# Mutating a minibinder against a Stappiaceae response regulator

The target was a response regulator transcription factor from Stappiaceae, possibly a single domain of it.

Target sequence: MDGIAGAYFCERESFDEKLLDDADGFTTRTEGIAPGLKVLSTRQREIVRLASEGLLNKQIAWQLGITVATVKAHMSLAIERLSARNRTHAVAIYVRETLTR

Starting binder sequence: SKELLKKLKKIIEKAAEKGKEALYDAIEDAVEIGDKKGDDELIEKIMKYAKDVAKEKGIKIKFYDFDDDDQ

Modelled complex:
Amino acid sequence: MDGIAGAYFCERESFDEKLLDDADGFTTRTEGIAPGLKVLSTRQREIVRLASEGLLNKQIAWQLGITVATVKAHMSLAIERLSARNRTHAVAIYVRETLTR
Amino acid sequence: SKELLKKLKKIIEKAAEKGKEALYDAIEDAVEIGDKKGDDELIEKIMKYAKDVAKEKGIKIKFYDFDDDDQ
């Protein structure tokens, strides 16, 4: 009976969920950023991605913990960095770059 | 915040004299500072000032114009 030695239980290896998460297709952790998107800051890529998922500026602001003015400012910079005509075009570029090379 | 705004406006004005790319770099730096401070009013004033400076210098830029309507 070794309650202290029990701290080495193999039952703490229910880490398969974490280990298997590495194999998921959602790989933003690995930062496999498409070359056409590297001109954007991390914040700008986040904002354009959320816009591509259909979120309004307020929803993006709430999700990121920033203000709507900050979202609009980053969106303006992203549009310029992507040489996009407008927000819709920037979103289209983002999607194209992340799904195809 | 007014003193910081004054500094950032000067930086933006100087950058605009150098050209479009320098202007956007300065705007981006200023927005990041406001972002970290959570200062919505600062960022809004910076973007408005940058539009004015670009117009004065003849720099053709496109800003995202959805100020208050995108809800």

All structures and outcomes described here were predicted by computation, and none was measured in the laboratory.

1. Binder Tyr24 to Asp, Lys62 to Trp and Phe66 to Tyr were together computed to be strongly unfavorable against the starting design, the first template. Tyr24, on helix 2, had rested against target Leu77 and hydrogen-bonded to Glu80, while the two loop residues had hardly engaged the target. The mutant could not be placed reliably. A carboxylate facing Glu80 may have been repelled, but that mutation was not tested alone.

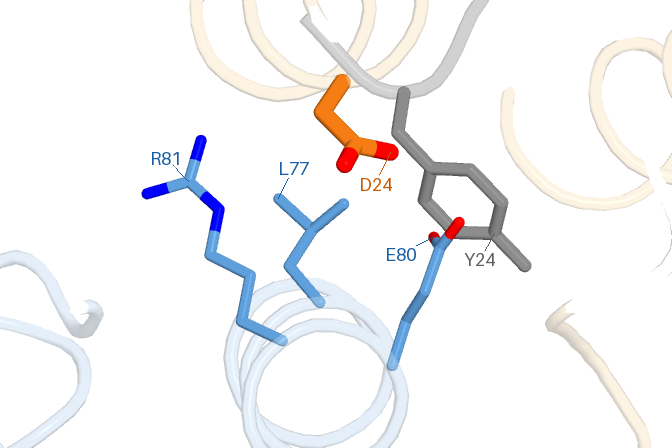
Binder Tyr24 to Asp, with the old side chain in gray, the new one in orange, and target Leu77, Glu80 and Arg81 in blue. Only one of the repeated predictions is pictured each time, with dashes for its possible hydrogen bonds; only those that persist from model to model count as bonds in the text.

2. With Asp25 to Leu, Met47 to Tyr and Gln71 to Pro, the design was expected to be a weaker binder. On helix 2, position 25 traded a salt bridge with target Arg81 for contact with target Tyr8. On helix 3, Tyr47 kept the methionine's contact with target Ala73 and added a hydrogen bond to Ser76, while the binder's last residue stayed peripheral. The binder also shifted, so the new contacts may have come with a poorer overall fit.

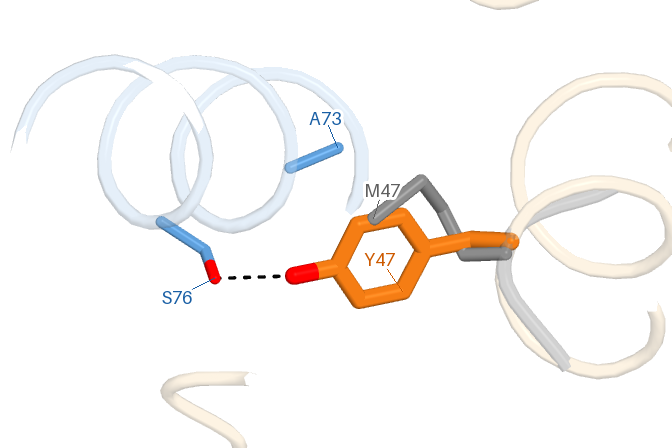
Binder Met47 to Tyr beside target Ala73 and Ser76, with the old binder laid onto the new pose.

3. The combination of Tyr24 to Gln, Asp40 to Ala and Tyr64 to Glu was computed to be unfavorable. Gln24 scarcely reached target Leu77 and Glu80, and Ala40, on helix 3, lost the aspartate's hydrogen bonds to target Thr67 and the Ala69 backbone. In the binder's tail, Glu64 kept a backbone bond to target Ser76 but lost the tyrosine's bonds to Asn57 and Arg87. New contacts from binder Ile61 and Lys62 apparently did not compensate.

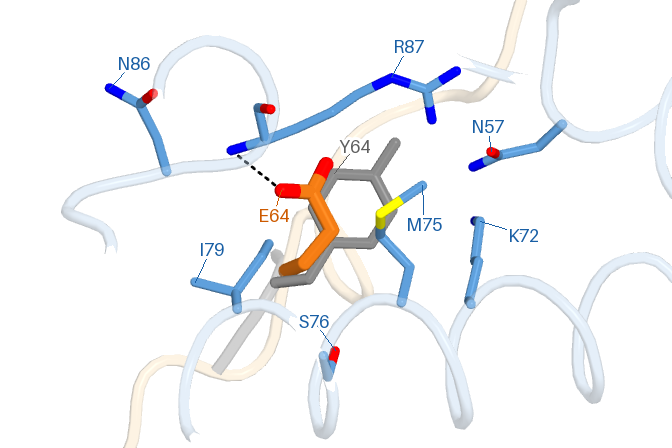
Binder Tyr64 to Glu among target Asn57, Lys72, Met75, Ser76, Ile79, Asn86 and Arg87.

4. Tyr24 to Phe, on its own, was expected to give a weaker binder. The ring still lay against target Leu77 and Glu80 and now touched Arg81, but the hydrogen bond to Glu80 was gone. Since the two side chains differ only by a hydroxyl, this suggested that the site rewarded a polar tip as well as a packing surface.

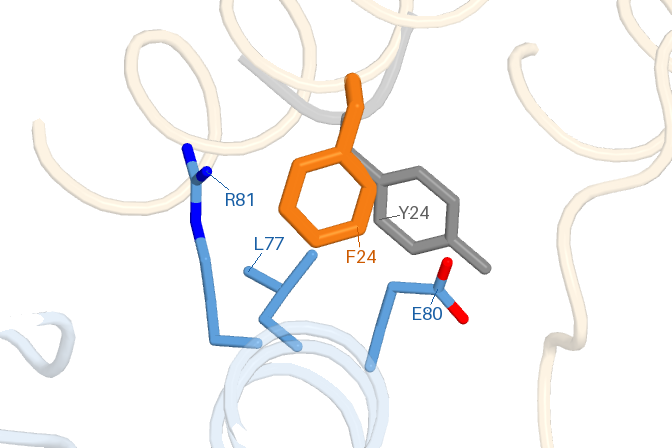
Binder Tyr24 to Phe with target Leu77, Glu80 and Arg81.

5. Lys62 to Pro, in the tail, was computed to be unfavorable. The lysine had only grazed target Arg85, whereas the proline sat against Glu80 and the binder moved. Despite some new contacts, salt bridges from binder Lys20 to target Glu80 and from binder Asp35 to target Arg43 broke. Proline's restricted backbone may have disturbed the fit well beyond its own position.

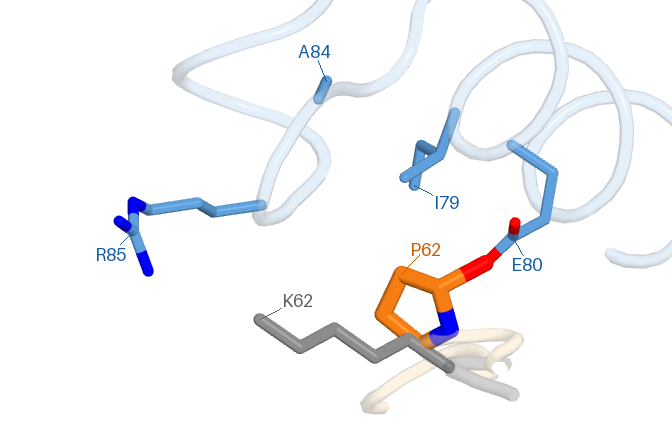
Binder Lys62 to Pro near target Ile79, Glu80, Ala84 and Arg85.

6. The Glu28 to Pro mutant was expected to be a much weaker binder. From the middle of helix 2, Glu28 had hydrogen-bonded to target Gln44, leaned on Leu77 and paired with Arg81. No dependable arrangement of the complex emerged for the mutant. Proline lacks the amide hydrogen that a helix needs, so it probably distorted the main binding helix besides removing those polar contacts.

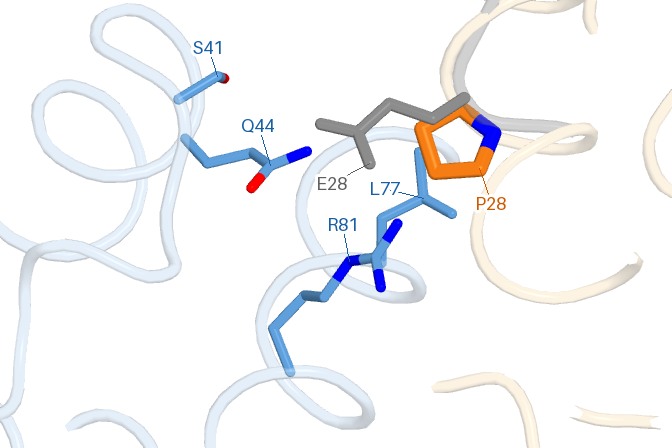
Binder Glu28 to Pro, laid onto the earlier design's pose, with target Ser41, Gln44, Leu77 and Arg81.

7. Gly38 to Lys, in the loop between helices 2 and 3, was computed to be favorable, and this mutant became the template. The glycine had made no stable contact, and the lysine only brushed target Thr67, too little to explain the gain. Elsewhere, target Arg81 switched its salt bridge from binder Asp25 to Glu21 and met binder Tyr24. Binder Val31 exchanged target Leu77 for Thr70, and binder Asp35 lost its bridge to target Arg43. The benefit may therefore have been indirect.

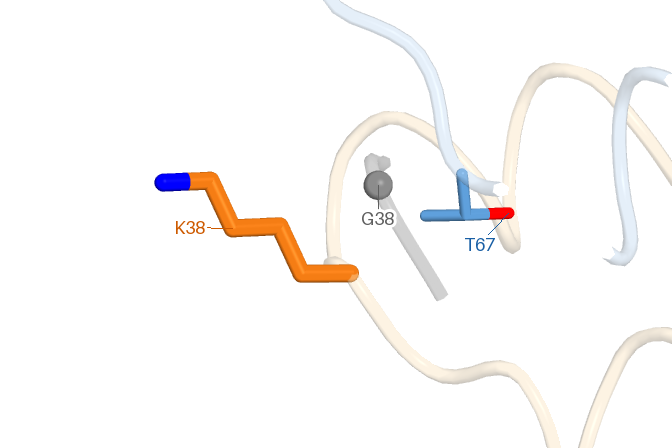
Binder Gly38 to Lys next to target Thr67.

8. Glu28 to His, Glu32 to Phe and Asp35 to Gln, all on helix 2, were computed to be highly unfavorable. His28 stayed against target Leu77 but lost the hydrogen bond to Gln44. Phe32 gave up a salt bridge to target Arg43 and a hydrogen bond to His74, although Gln35 now bonded to that histidine. The binder shifted as well. Stripping three carboxylates from a helix facing target Arg43 and Arg81 plausibly spoiled the charge match.

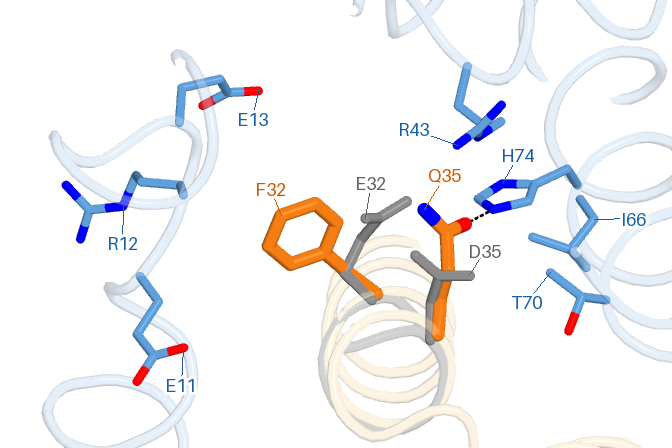
Binder Asp35 to Gln and Glu32 to Phe, with the old binder laid onto the new pose, near target residues including Arg43, Ile66, Thr70 and His74.

9. Ile43 to Ser, Lys60 to Trp and Phe66 to Trp yielded what was expected to be a weaker binder. Ile43, on helix 3, had covered target Ala69 and Thr70, whereas the serine hardly reached Ala69. The tryptophans added little: position 60 remained at the fringe of target Glu80, and position 66 kept its backbone bond to target Lys72. Lost nonpolar packing at 43 was a plausible cause, though binder Lys20 and Glu21 also lost their salt bridges.

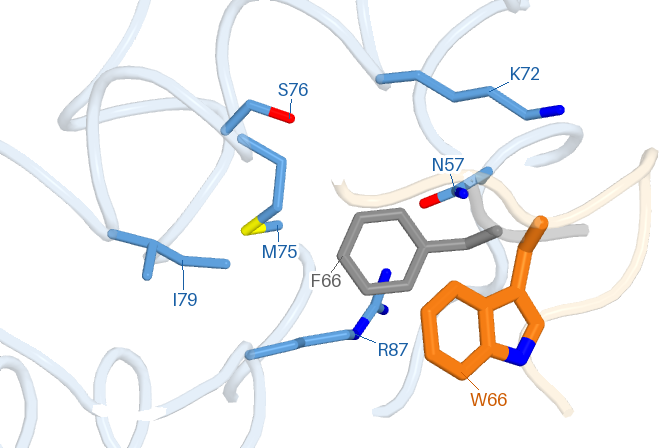
Binder Phe66 to Trp with target Asn57, Lys72, Met75, Ser76, Ile79 and Arg87.

10. Glu32 to Asp was computed to be roughly neutral and was not carried forward. The shorter acid kept its hydrogen bond to target His74 but lost the salt bridge to Arg43, and binder Glu28 took over the packing against the histidine. That particular salt bridge thus seemed dispensable, at least while position 32 stayed acidic.

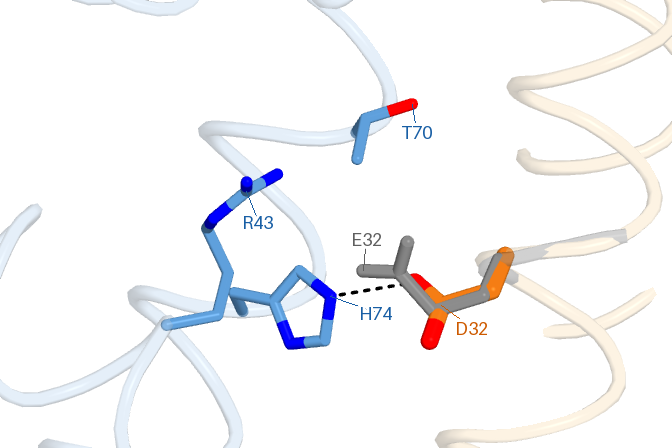
Binder Glu32 to Asp facing target Arg43, Thr70 and His74.

11. For Ile43 to Leu, the computed effect was strongly unfavorable. Leucine touched the same target residues, Ala69 and Thr70, so the local contacts did not explain the size of the loss. Helix 2 did change partners, with binder Val31 leaving target Thr70 for Leu77. Isoleucine branches closer to the backbone than leucine, and that shape may have mattered for seating the binder's helices.

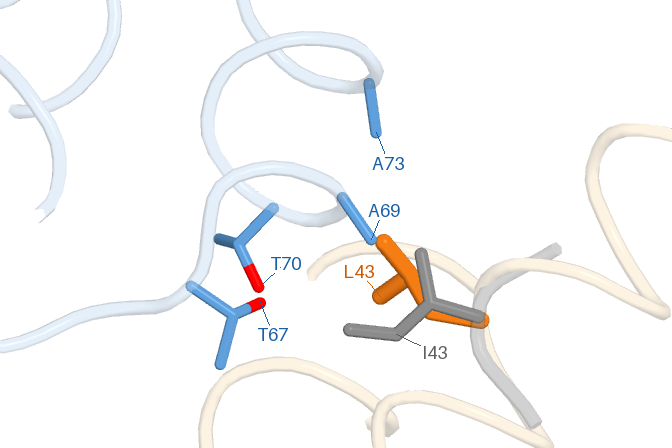
Binder Ile43 to Leu beside target Thr67, Ala69, Thr70 and Ala73.

12. Ile27 to His, on helix 2, was expected to make a far weaker binder. Both side chains contacted target Leu77, but an imidazole is a polar partner for leucine, and burying it without a hydrogen bond was probably costly. Among the changes farther away, binder Glu32 lost its salt bridge with target Arg43.

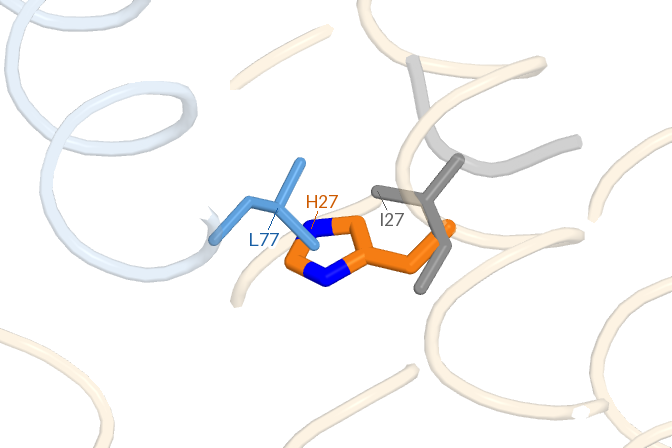
Binder Ile27 to His against target Leu77.

13. Asp65 to Tyr, in the tail, was computed to be favorable and joined Lys38 in the template. The aspartate had had no lasting contact with the target. The tyrosine lay against target Lys72 and Ala73, and its backbone hydrogen-bonded to Ser76. Next door, binder Tyr64 gained a hydrogen bond to the backbone of target Ala84. An aromatic ring suits an alanine methyl and the aliphatic stem of a lysine, and it likely helped anchor the tail.

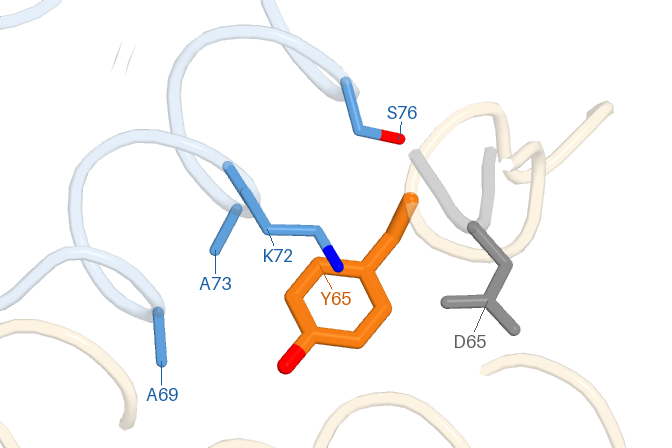
Binder Asp65 to Tyr with target Ala69, Lys72, Ala73 and Ser76, the old binder being laid onto the new pose.

14. Ile43 to Val, Lys62 to Met and Tyr64 to Leu left the expected binding about the same, and the template stood. Val43 held on to target Ala69 but not Thr70. Met62 kept the backbone bond to target Glu80 and added contact with Arg85, while Leu64 lost the tyrosine's hydrogen bonds but still met target Ile79. Binder Phe63 engaged target Glu80 as helix 2 lost polar links to Glu80 and Arg81, so gains and losses may have cancelled.

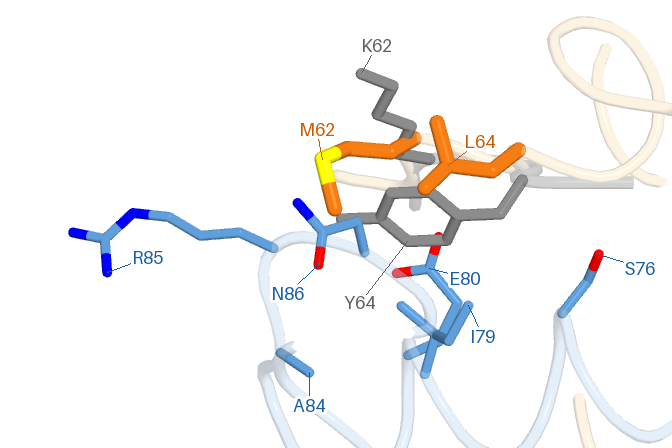
Binder Tyr64 to Leu and Lys62 to Met among target Ser76, Ile79, Glu80, Ala84, Arg85 and Asn86.

15. Together, Tyr24 to Lys, Asp25 to Glu and Lys62 to Arg were computed to be essentially neutral and were not kept. Lys24 ran along target Leu77 and formed a salt bridge with Glu80, though it came close to the like charge of Arg81. Glu25 lost the bridge to target Arg81, and Arg62 the backbone bond to target Glu80. Lysine's long stem and polar tip may have stood in for tyrosine, whereas phenylalanine had lacked the tip and glutamine the reach.

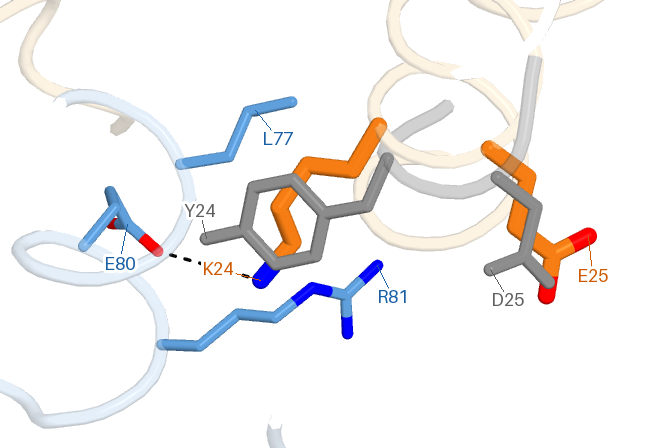
Binder Tyr24 to Lys and Asp25 to Glu with target Leu77, Glu80 and Arg81.

16. The mutant carrying Asp35 to Glu, Asp40 to Ala and Ile61 to Met was expected to be a stronger binder, and all three mutations entered the template. Glu35 still lay against target Ile66 and Thr70, but exchanged hydrogen bonds to Thr70 and the Thr67 backbone for a salt bridge with Arg43 and a hydrogen bond to His74. Ala40 touched target Thr67 without the former hydrogen bond, and Met61, like the isoleucine, rested on target Glu80. Glutamate's longer reach was a plausible contributor, but this mutant could not apportion the gain.

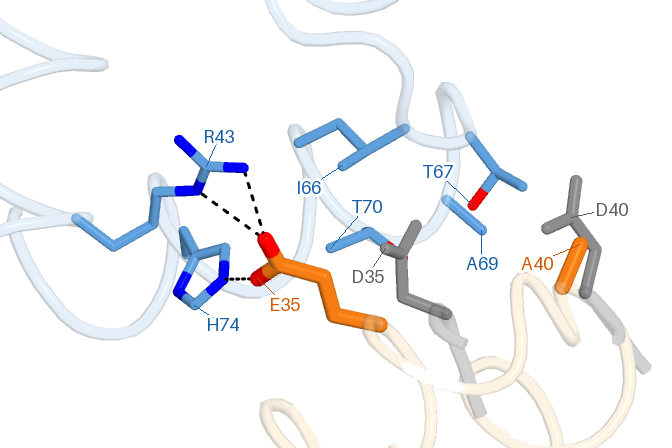
Binder Asp35 to Glu and Asp40 to Ala with target Arg43, Ile66, Thr67, Ala69, Thr70 and His74.

17. Glu35 to Met was computed to be unfavorable. Methionine, of similar length, stayed in contact with target Arg43, Ile66 and Thr70 but made neither the salt bridge to Arg43 nor the hydrogen bond to His74. With the packing largely preserved, the result pointed to the carboxylate as the useful feature at this polar site.

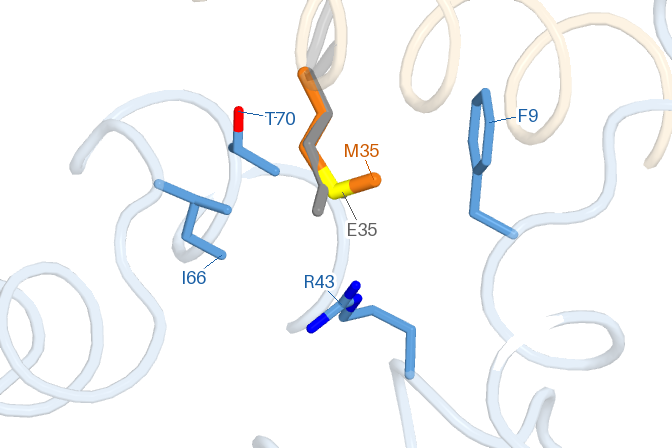
Binder Glu35 to Met near target Phe9, Arg43, Ile66 and Thr70, with the old binder laid onto the new pose.

18. Glu28 to Met made little difference to the predicted binding, so the template kept its glutamate. Methionine preserved the contact with target Leu77 and lost the hydrogen bond to Gln44. In this template, a helix-compatible side chain covering Leu77 seemed sufficient, supporting the idea that proline had mainly harmed the backbone.

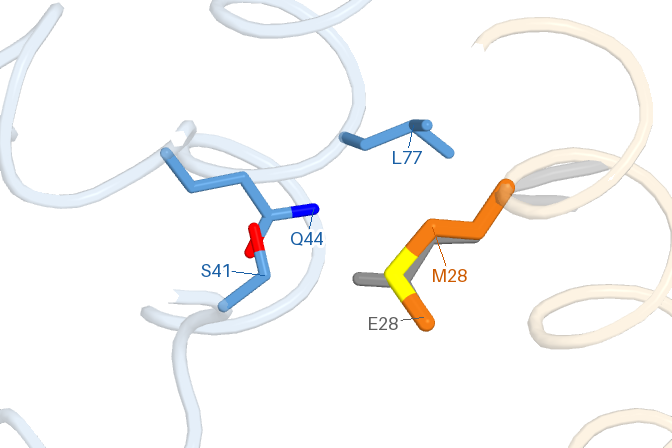
Binder Glu28 to Met beside target Ser41, Gln44 and Leu77.

19. Ala40 to Ser was computed to be neither favorable nor unfavorable and was not adopted. A hydrogen bond to target Thr67 replaced the alanine's nonpolar contact, and binder Gln71 gained a backbone bond with target Asn57. Hydrogen bonds at the rim of an interface compete with water, which may be why these brought no evident benefit.

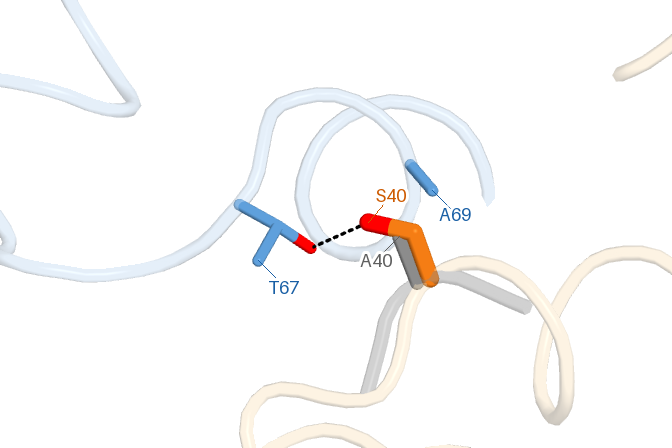
Binder Ala40 to Ser next to target Thr67 and Ala69.

The best design was mutant 16, which differed from the start by Asp35 to Glu, Gly38 to Lys, Asp40 to Ala, Ile61 to Met and Asp65 to Tyr. It was expected to be a much stronger binder than the starting design, and its interface was modelled with confidence.

Final binder sequence: SKELLKKLKKIIEKAAEKGKEALYDAIEDAVEIGEKKKDAELIEKIMKYAKDVAKEKGIKMKFYYFDDDDQ

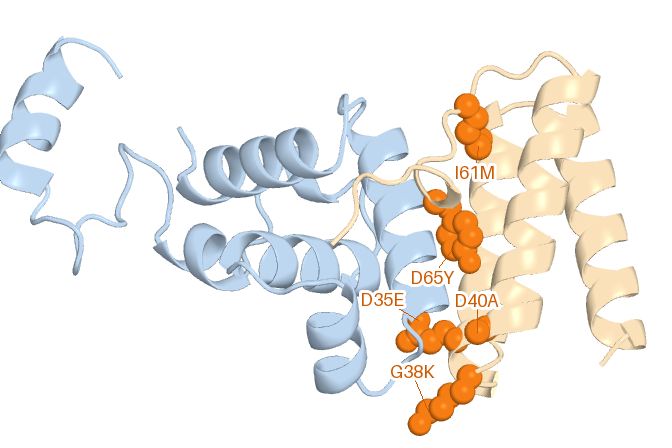
The whole final complex, with the target in pale blue, the binder in pale orange and the side chains that differ from the start as orange spheres.

The predictions favored a binder that covered the target helix running from Ala69 to Arg81 with nonpolar side chains and met its charged flanks with polar ones. At the centre, binder Ile27 lay on target Leu77, binder Val31 and Met47 on target Ala73, and binder Ile43 on target Ala69. Position 27 appeared to need a hydrophobic residue. Position 43 preferred isoleucine, with valine tolerated in one combination.

On the flanks, the predictions favored glutamate at binder position 35, facing target Arg43 and His74, and a long side chain with a hydrogen-bond donor at position 24. In the best design, Tyr24 bonded to target Gln44 and the Leu77 backbone, while binder Lys20 and Glu21 paired with target Glu80 and Arg81. Binder Lys38, which ended up bonded to the backbone of target Gly65, was favorable on its own. So was binder Tyr65, which joined Tyr64 in holding the tail around target Ser76. Binder positions 28 and 40 were more permissive, accepting methionine and serine respectively.

The changes to avoid in the binder, on these predictions, were proline at 28 or 62, histidine at 27, leucine at 43, and loss of the polar tip at 24 or the carboxylate at 35. Removing several acids from helix 2 at once was also strongly disfavored.